# Antibody design against a DUF4304 domain-containing protein

The target is a DUF4304 domain-containing protein from Streptosporangiaceae.

Target sequence: MGDDDFGHLKRLVSELGSMGLHARLVRNQSGRPYVRVINPKATSLSEHVMCRSEDYYWWSWGEPMHTTQDPAGAATKVARVLAAVGE

Starting antibody Fv, numbered sequentially along each chain: VH: QVQLVQSGAEVKKPGSSVKVSCKASGGTFSNYIIGWVRQAPGQGLEWVGSVYPIDGTTNYARKFQGRVTITADKSSNIAYMELTSLRFEDTAVYYCARIYQTETGNVIEESEGSFEVWGQGTTVTVSS VL: QSALTQPPSASGSPGQSVTISCTGTYNDVRDYNLVSWYQQHAGKVPKLMIFETSKRPSGVPDRFSGSKSGNTASLTVSGLQAEDEADYYCSSSEGFSGYLVFGGGTKLTVL

Folding the sequences together gives this model.
């Protein structure tokens, strides 16, 4: 049985945590799951990551980010964005 | 087990301000959303606002926008709610509460708006 | 502005089941609104009984159950006990803003 969107986001949260980022798997009041991630060393730098159709992680602004088959690679992209923007 | 301990009762005049504190004992705030909920005498629960101590992000109920400031001090595990331009209808018990989180493996999960750990409440009385 | 309507009171005898409703008053998107339920005994602080419409926090007995159909959430208390006499509040939010709304509360009396 294939992984669902929740399972893909759960694996991403685990990878982000191992990199020292503050990450939570959040179910909003509409029931949709997302990852809330914050760089604890630059707390103005945060992102929400979503998963659609089990195939891709998505940025909150609607751009596909990375394949769900590679959660570690997805976590690296998130970490790069939070570090690269943070000055 | 974590407890939320709030500052003592306040008696205030209309037009003044009050600042209520909420300190975590036996645990920490910094990784949890902290909400403020009030209850006027004989009335129901009313959400005032929330803060996420990690980044200081706040959300305020529309009726309090412009009169409320909610802050958190990560290092001391204290959250504050300040309400200004007090009116008689602001007389209430003010609760702080910590968002519910669960952990499965290395993953922490939360549901927005679900508060599990509550402070004992702070009675604010506005009278002339 | 969304409001959550609860009956002001409900009652039942020990051992019975009682259901308390929580209805949105505007054109809410029913399938997306998660609901929490809180119990408050007189003079005490609120206690979270149900989150995400139907899930129970650890330590809440399974005789408390939650469900949702259409624009109405329900809290059912089965096997009613004297200690269940309390006020019950539902809560939900408006969209993704993090705003929280409570229902007006239901006083449950155990006869």
């Amino acid at each position: 049985m294939g992984d669902d969107d929740f399972g893909h986001l759960k694996r991403l949260v685990s990878e982000l945590g191992s990199m020292g980022l503050h990450a939570r798997l959040v179910r909003n009041q509409s029931g949709r799951p997302y990852v809330r991630v914050i760089n604890p060393k630059a707390t103005s730098l945060s992102e929400h990551v979503m998963c659609r159709s089990e195939d891709y992680y998505w940025w909150s602004w609607g751009e596909p980010m990375h394949t769900t088959q590679d959660p570690a690679g997805a976590a690296t992209k998130v970490a790069r964005v939070l570090a690269a923007v943070g000055e | 087990q974590v407890q939320l301990v709030q500052s003592g009762a306040e008696v205030k005049k209309p037009g003044s301000s009050v600042k209520v504190s909420c300190k975590a004992s036996g645990g920490t705030f910094s990784n949890y959303i902290i909400g403020w909920v009030r209850q006027a005498p004989g009335q129901g629960l009313e959400w005032v606002g929330s803060v996420y101590p990690i980044d200081g992000t706040t959300n305020y109920a529309r009726k309090f926008q412009g009169r409320v400031t909610i802050t958190a001090d990560k290092s001391s595990n204290i959250a504050y709610m300040e309400l200004t331009s007090l009116r008689f209808e602001d007389t209430a018990v003010y609760y702080c509460a910590r968002i519910y989180q669960t952990e499965t493996g290395n993953v922490i999960e939360e549901s927005e708006g679900s508060f599990e750990v509550w402070g004992q409440g702070t009675t604010v009385t506005v009278s002339s | 502005q969304s409001a959550l309507t609860q009956p002001p009171s409900a009652s039942g005898s020990p051992g019975q089941s009682v259901t308390i409703s929580c209805t949105g008053t505007y054109n809410d998107v029913r399938d997306y609104n998660l609901v929490s339920w809180y119990q408050q005994h007189a003079g005490k602080v609120p206690k979270l009984m149900i989150f995400e419409t139907s899930k129970r926090p650890s330590g809440v007995p399974d005789r408390f159950s939650g469900s949702k159909s259409g624009n109405t959430a329900s809290l059912t208390v089965s096997g009613l006990q004297a200690e269940d006499e309390a006020d019950y509040y539902c809560s939900s939010s408006e969209g993704f803003s993090g705003y929280l709304v409570f229902g007006g509360g239901t006083k449950l009396t155990v006869l």

All structures and binding effects described here are computed predictions, not measurements.

## Design 1

With heavy-chain Asn31 to Asp and Glu109 to Phe, predicted binding weakens, so the starting antibody remains the reference. There, heavy-chain Asn31 rests against target His22, while heavy-chain Glu109, in CDR-H3, touches target Phe6 and Leu25 and forms a salt bridge with target Lys10. Phenylalanine cannot supply that charge, a plausible cost, but the variant cannot be placed reliably on the target.

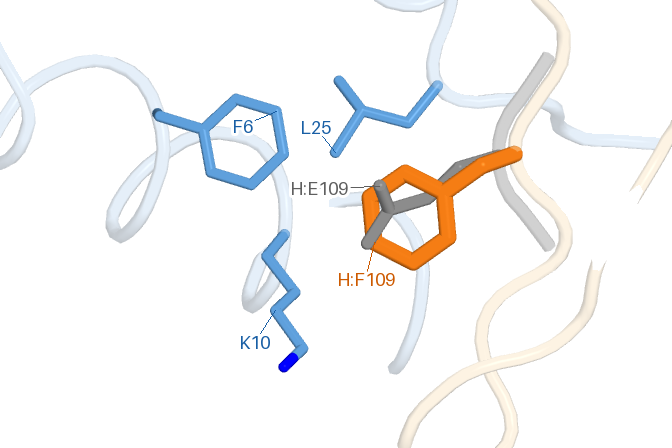
Heavy-chain Glu109 to Phe, with the old side chain gray, the new one orange, and target Phe6, Lys10 and Leu25 blue. Only one of the repeated predictions is pictured each time, with dashes for its possible hydrogen bonds; a bond that most other predictions lack is treated as absent in the text.

## Design 2

The variant carrying heavy-chain Tyr52 to Ser and Asn106 to Asp is severely impaired in predicted binding, with no dependable bound structure. In the reference, heavy-chain Tyr52 of CDR-H2 hydrogen-bonds to target His22 and Arg36 and lies against Arg36 and Ile38. Serine keeps a hydroxyl but probably lacks the necessary reach and surface. Heavy-chain Asn106 has no persistent contact, though its replacement may also contribute.

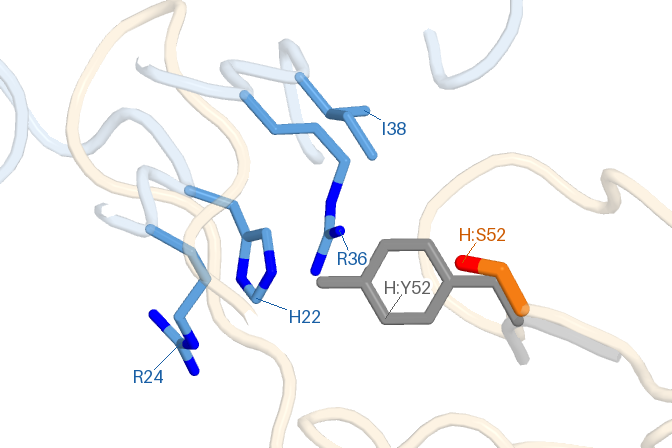
Heavy-chain Tyr52 to Ser, overlaid on the earlier pose, with target His22, Arg24, Arg36 and Ile38.

## Design 3

Heavy-chain Ile108 to Leu and light-chain Asn33 to Asp are predicted to make the antibody bind much worse. Heavy-chain Ile108 lies against target Arg24 and makes a backbone hydrogen bond with target Leu25, in a strand; light-chain Asn33 only grazes target Gln29 and Ser30. Beta-branched isoleucine favors an extended backbone, so leucine may support this pairing less well. The new contacts are too uncertain to tell.

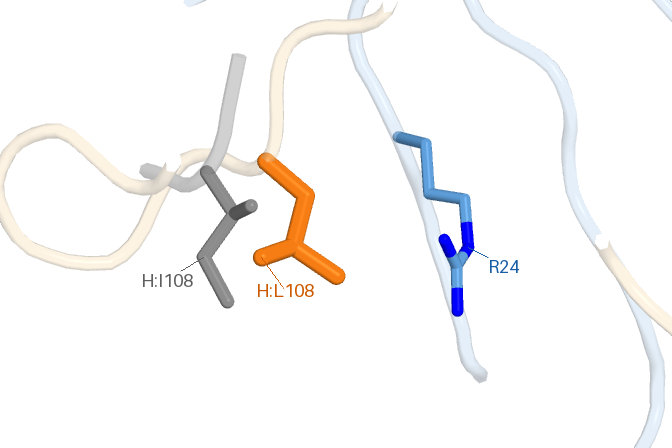
Heavy-chain Ile108 to Leu beside target Arg24.

## Design 4

With heavy-chain Glu110 to Asp and light-chain Leu34 to Tyr, modelled binding weakens sharply, leaving no convincing placement. Heavy-chain Glu110 pairs with the backbone of target Leu25 and Arg27 and forms a salt bridge with target Arg36, which the shorter aspartate may struggle to reach. Light-chain Leu34 fits against target Arg27, Gln29 and Gly31, where a bulkier tyrosine could disturb its backbone bond to Gln29.

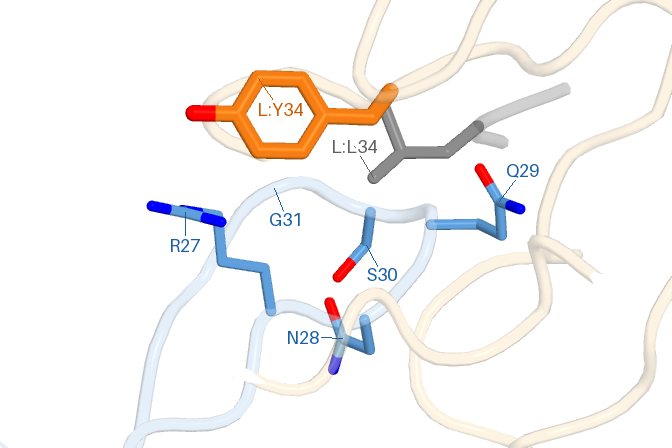
Light-chain Leu34 to Tyr beside target Arg27 through Gly31.

## Design 5

Combining heavy-chain Ile108 to Asn with light-chain Ser92 to Gly and Gly95 to Pro leaves predicted binding greatly impaired and the bound geometry uncertain. Asparagine, like leucine, lacks the beta branch that may help the heavy chain pair with target Leu25. Light-chain Ser92 merely brushes target Gln29 and light-chain Gly95 has no lasting contact, but moving glycine and adding proline could reshape CDR-L3.

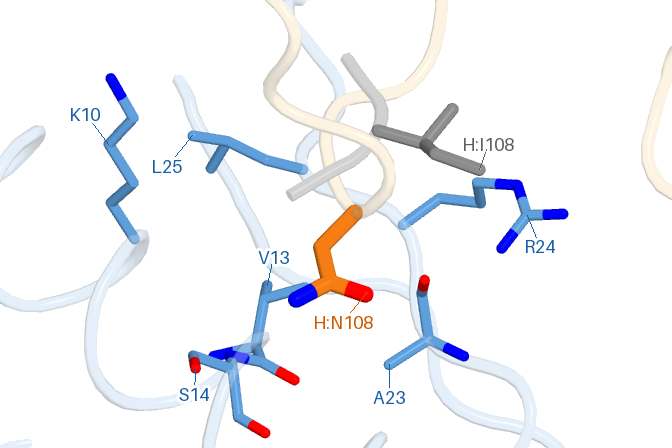
Heavy-chain Ile108 to Asn, overlaid on the earlier pose, with target residues including Arg24 and Leu25.

## Design 6

Heavy-chain Ile54 to Leu and Ser111 to Asp, plus light-chain Leu100 to Phe, make the antibody a far poorer binder in the prediction. Heavy-chain Ile54 sits against target His22 and Ile38, a fit that may depend on side-chain shape. Heavy-chain Ser111 and light-chain Leu100 skim target Arg27 and Gln29, respectively. Without a trustworthy model of the new complex, the cause stays open.

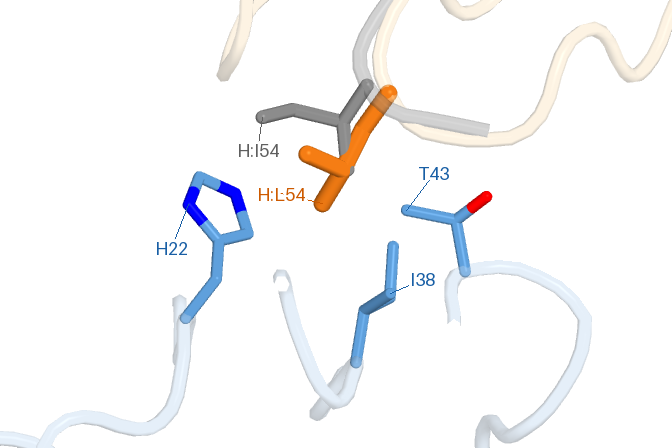
Heavy-chain Ile54 to Leu, overlaid on the earlier pose, with target His22, Ile38 and Thr43.

## Design 7

With heavy-chain Thr104 to Asp and light-chain Tyr32 to Asn and Ser97 to Gly, predicted binding improves, and this design becomes the reference. Heavy-chain Asp104 keeps threonine's contact with Lys10 on the target helix and adds a salt bridge. Light-chain Asn32 touches target Ser30 as tyrosine does, and light-chain position 97 has no steady partner either way. Elsewhere, heavy-chain Ile54 gains a backbone hydrogen bond to target Thr43, while light-chain Leu34 loses its packing against target Arg27. The new charge pair is an attractive explanation, but it is not tested alone.

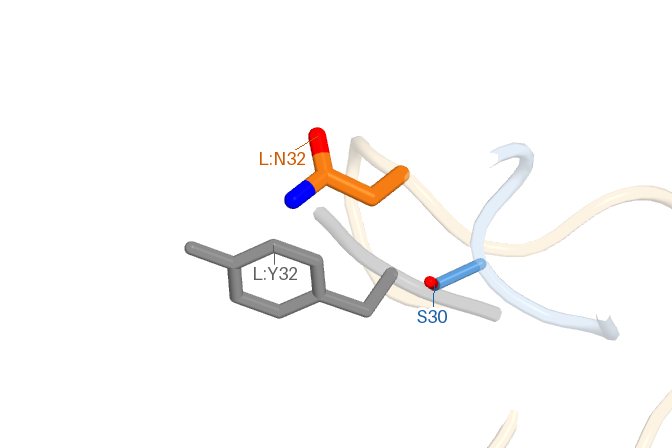
Light-chain Tyr32 to Asn beside target Ser30.

## Design 8

The variant with heavy-chain Ile33 to Val and Ser111 to Asp is impaired in computed binding and is set aside. These positions only graze target Arg36 and Arg27, respectively, before and after, and the aspartate forms no salt bridge. Heavy-chain Ile54 and light-chain Leu34 even gain packing, so the contacts do not explain the decline.

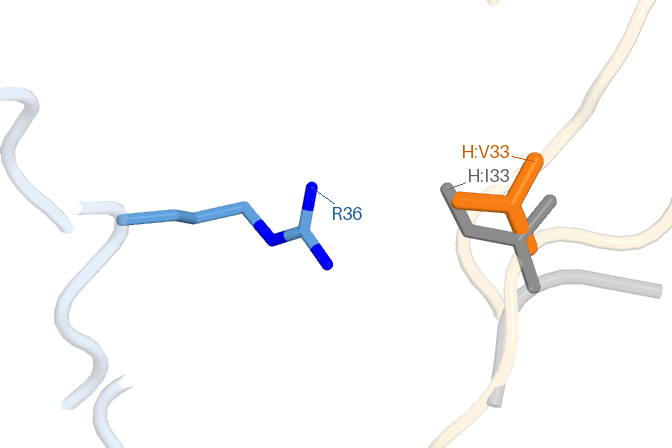
Heavy-chain Ile33 to Val beside target Arg36.

## Design 9

Heavy-chain Asn31 to Asp and Glu116 to Asp are predicted to make the antibody bind better, and both enter the reference. Heavy-chain Asp31, in CDR-H1, preserves the contact with target His22 and adds a salt bridge to target Arg24, gaining charge with little change in size. Heavy-chain position 116 has no stable contact in either form. The same Asp31 appears in design 1, which suggests that heavy-chain Phe109 is the liability there.

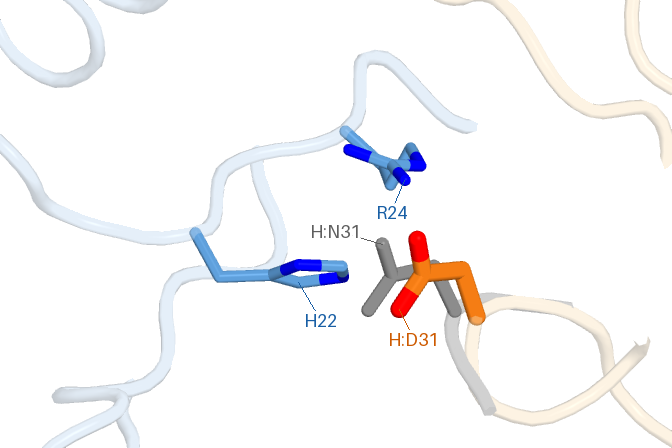
Heavy-chain Asn31 to Asp beside target His22 and Arg24.

## Design 10

With heavy-chain Glu109 to Phe and Glu112 to Gln, plus light-chain Glu94 to Gln, predicted binding weakens greatly. Heavy-chain Phe109 contacts target Phe6 and Leu25 but forfeits the salt bridge to Lys10. Heavy-chain Gln112 retains target Val26 and the hydrogen bond to Tyr34, yet loses Asn28 packing and bonds to the Arg27 and Gln29 backbone. Heavy-chain Glu110 also loses its backbone bond to target Arg27. New light-chain contacts from Gln94 and Gly95 to target Gln29 apparently cannot offset this loosening of CDR-H3.

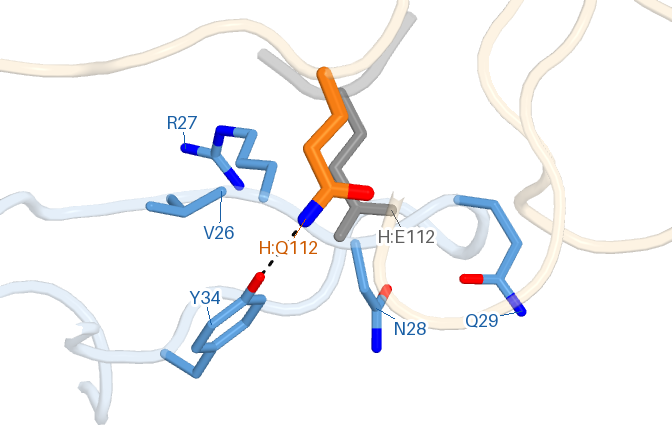
Heavy-chain Glu112 to Gln beside target Val26 through Gln29 and Tyr34.

## Design 11

The variant combining heavy-chain Val107 to Phe with light-chain Arg30 to His and Phe96 to Ser is badly impaired in modelled binding, and its position on the target is unresolved. Heavy-chain Val107 nestles between the target's helix (Lys10, Val13, Ser14) and strand (Leu25), where a phenyl ring may be too large. Neither light-chain residue holds a steady contact in the reference, although indirect effects remain possible.

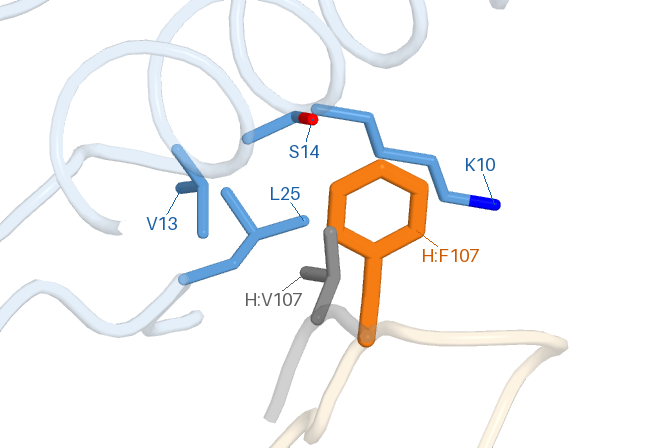
Heavy-chain Val107 to Phe beside target Lys10, Val13, Ser14 and Leu25.

## Design 12

Heavy-chain Tyr32 to Phe and Thr102 to Lys, with light-chain Phe96 to Tyr, make the antibody a better predicted binder, and all are carried into the reference. None of these positions consistently touches the target before or after, so the benefit may be indirect. Target Arg24 gains a backbone hydrogen bond from heavy-chain Asp31, plus packing and a salt bridge from heavy-chain Glu110. Meanwhile, heavy-chain Asp55 and Val107 lose contact with target Ile38 and Leu25, respectively.

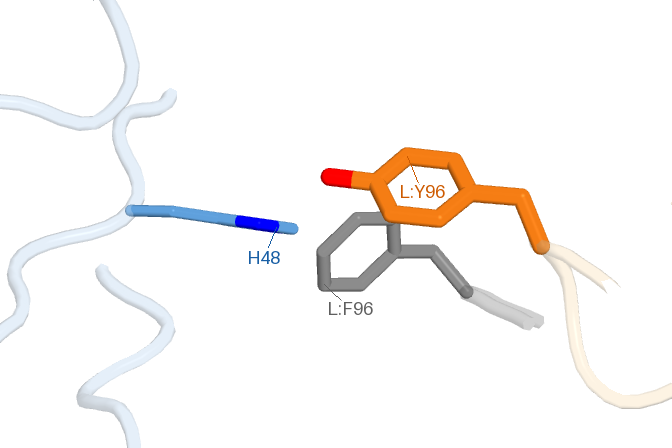
Light-chain Phe96 to Tyr with target His48, the earlier antibody overlaid on the new pose.

## Design 13

With heavy-chain Ile54 to Val, Asp55 to Tyr and Glu109 to Lys, expected binding falls steeply, and no reliable complex emerges. Heavy-chain Lys109 puts a positive charge where glutamate pairs with target Lys10, probably turning attraction into repulsion. In CDR-H2, valine offers less surface to target His22 and Ile38, while tyrosine adds bulk where aspartate meets target Thr43. Any of these could contribute.

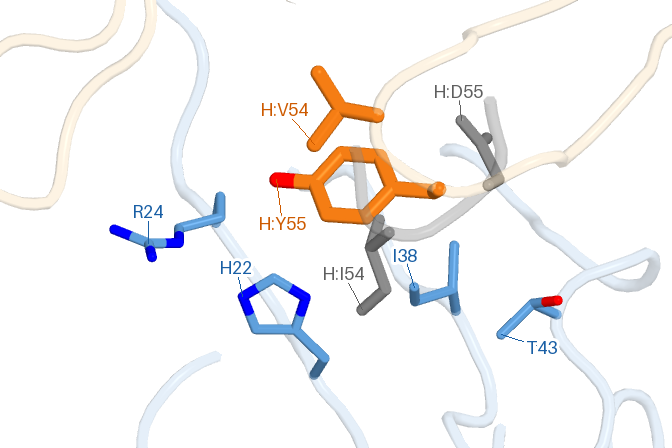
Heavy-chain Asp55 to Tyr and Ile54 to Val with target His22, Arg24, Ile38 and Thr43.

## Design 14

The variant with heavy-chain Glu112 to Leu and light-chain Asn32 to Trp is essentially unchanged in predicted binding, so the reference stands. Heavy-chain Leu112 gives up the hydrogen bond to target Tyr34 but keeps Val26, Asn28 and the backbone bond to Arg27, and adds packing against Gln29. Light-chain Trp32 still meets target Ser30, and light-chain Gly98 gains a backbone hydrogen bond to target Gln29. Comparison with design 10 suggests that backbone pairing matters more than charge at heavy-chain position 112.

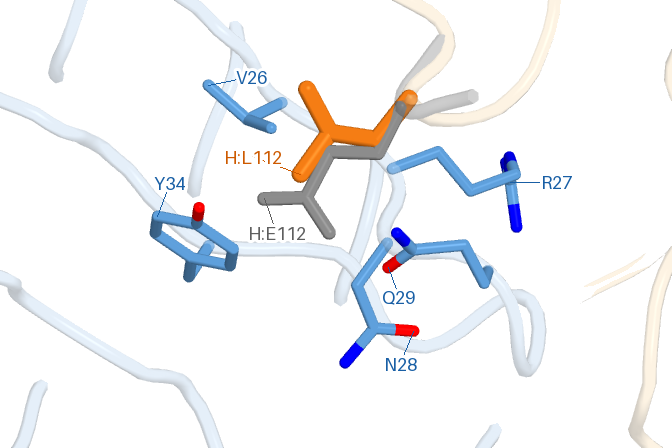
Heavy-chain Glu112 to Leu beside target Val26 through Gln29 and Tyr34.

## Design 15

Heavy-chain Ile54 to Lys and Gly56 to Asn, with light-chain Asn32 to Tyr, are predicted to make the antibody bind much worse, with no well-defined bound arrangement. Lysine brings a charge to the spot where isoleucine covers target His22 and Ile38, probably a poor match. Heavy-chain Gly56 lacks a regular contact but may help its loop turn. Light-chain Tyr32 restores the starting residue beside target Ser30, making it a less likely cause.

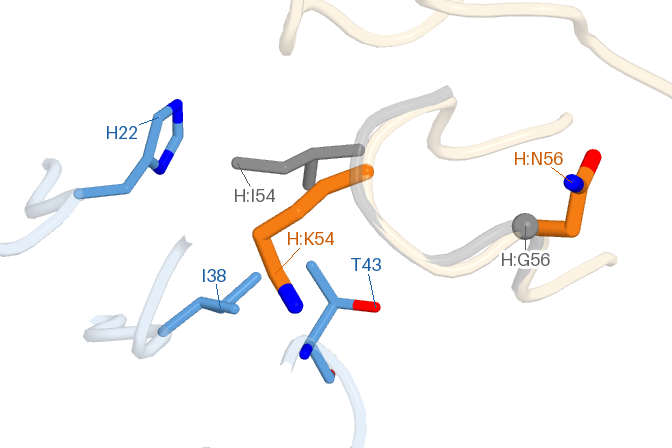
Heavy-chain Ile54 to Lys and Gly56 to Asn, overlaid on the earlier pose, with target His22, Ile38 and Thr43.

## What the predictions favor

Design 12 is the best overall, with a confidently modelled interface and far better predicted binding than the start. It combines the replacements from designs 7, 9 and 12.

Final sequence: VH: QVQLVQSGAEVKKPGSSVKVSCKASGGTFSDFIIGWVRQAPGQGLEWVGSVYPIDGTTNYARKFQGRVTITADKSSNIAYMELTSLRFEDTAVYYCARIYQKEDGNVIEESEGSFDVWGQGTTVTVSS VL: QSALTQPPSASGSPGQSVTISCTGTYNDVRDNNLVSWYQQHAGKVPKLMIFETSKRPSGVPDRFSGSKSGNTASLTVSGLQAEDEADYYCSSSEGYGGYLVFGGGTKLTVL

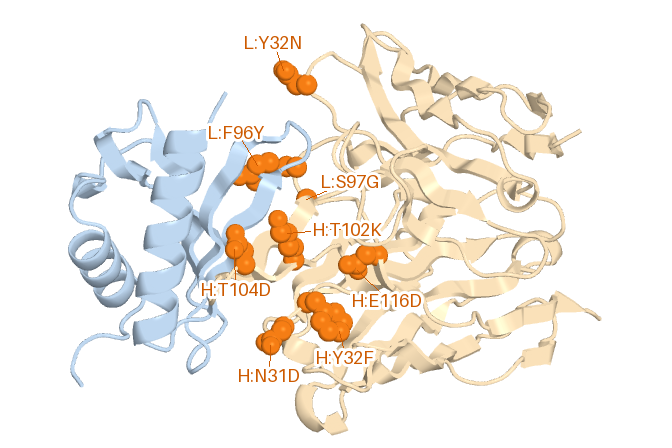
The final complex, with the target pale blue, the antibody pale orange, and side chains that differ from the start as orange spheres.

The predictions favor a CDR-H3 that pairs with the target strand at Leu25 and Arg27 through the backbone of heavy-chain positions 108, 110 and 112. Acidic side chains meet the surrounding positive charges: heavy-chain Asp104 and Glu109 at target Lys10, heavy-chain Asp31 and Glu110 at target Arg24, that same Glu110 at target Arg36, and light-chain Glu52 at target Arg27.

Shape also appears to matter. The favored heavy chain keeps a small hydrophobic Val107 against the helix, beta-branched Ile108 along the strand, and aromatic Tyr52 and nonpolar Ile54 over target His22 and Ile38. Light-chain Leu34 holds the target loop at Gln29. Heavy-chain position 112 and light-chain position 32 seem more permissive, accepting leucine and tryptophan together.

Because every design changes several residues, advice about single positions remains inference. The predictions argue against removing the acid at heavy-chain 109, enlarging heavy-chain Val107 or light-chain Leu34, shortening heavy-chain Tyr52 or Glu110, and replacing heavy-chain Ile54 or Ile108. Nor do they favor acid everywhere: both designs with heavy-chain Asp111 fare worse, so an added charge seems most useful where it can reach a partner.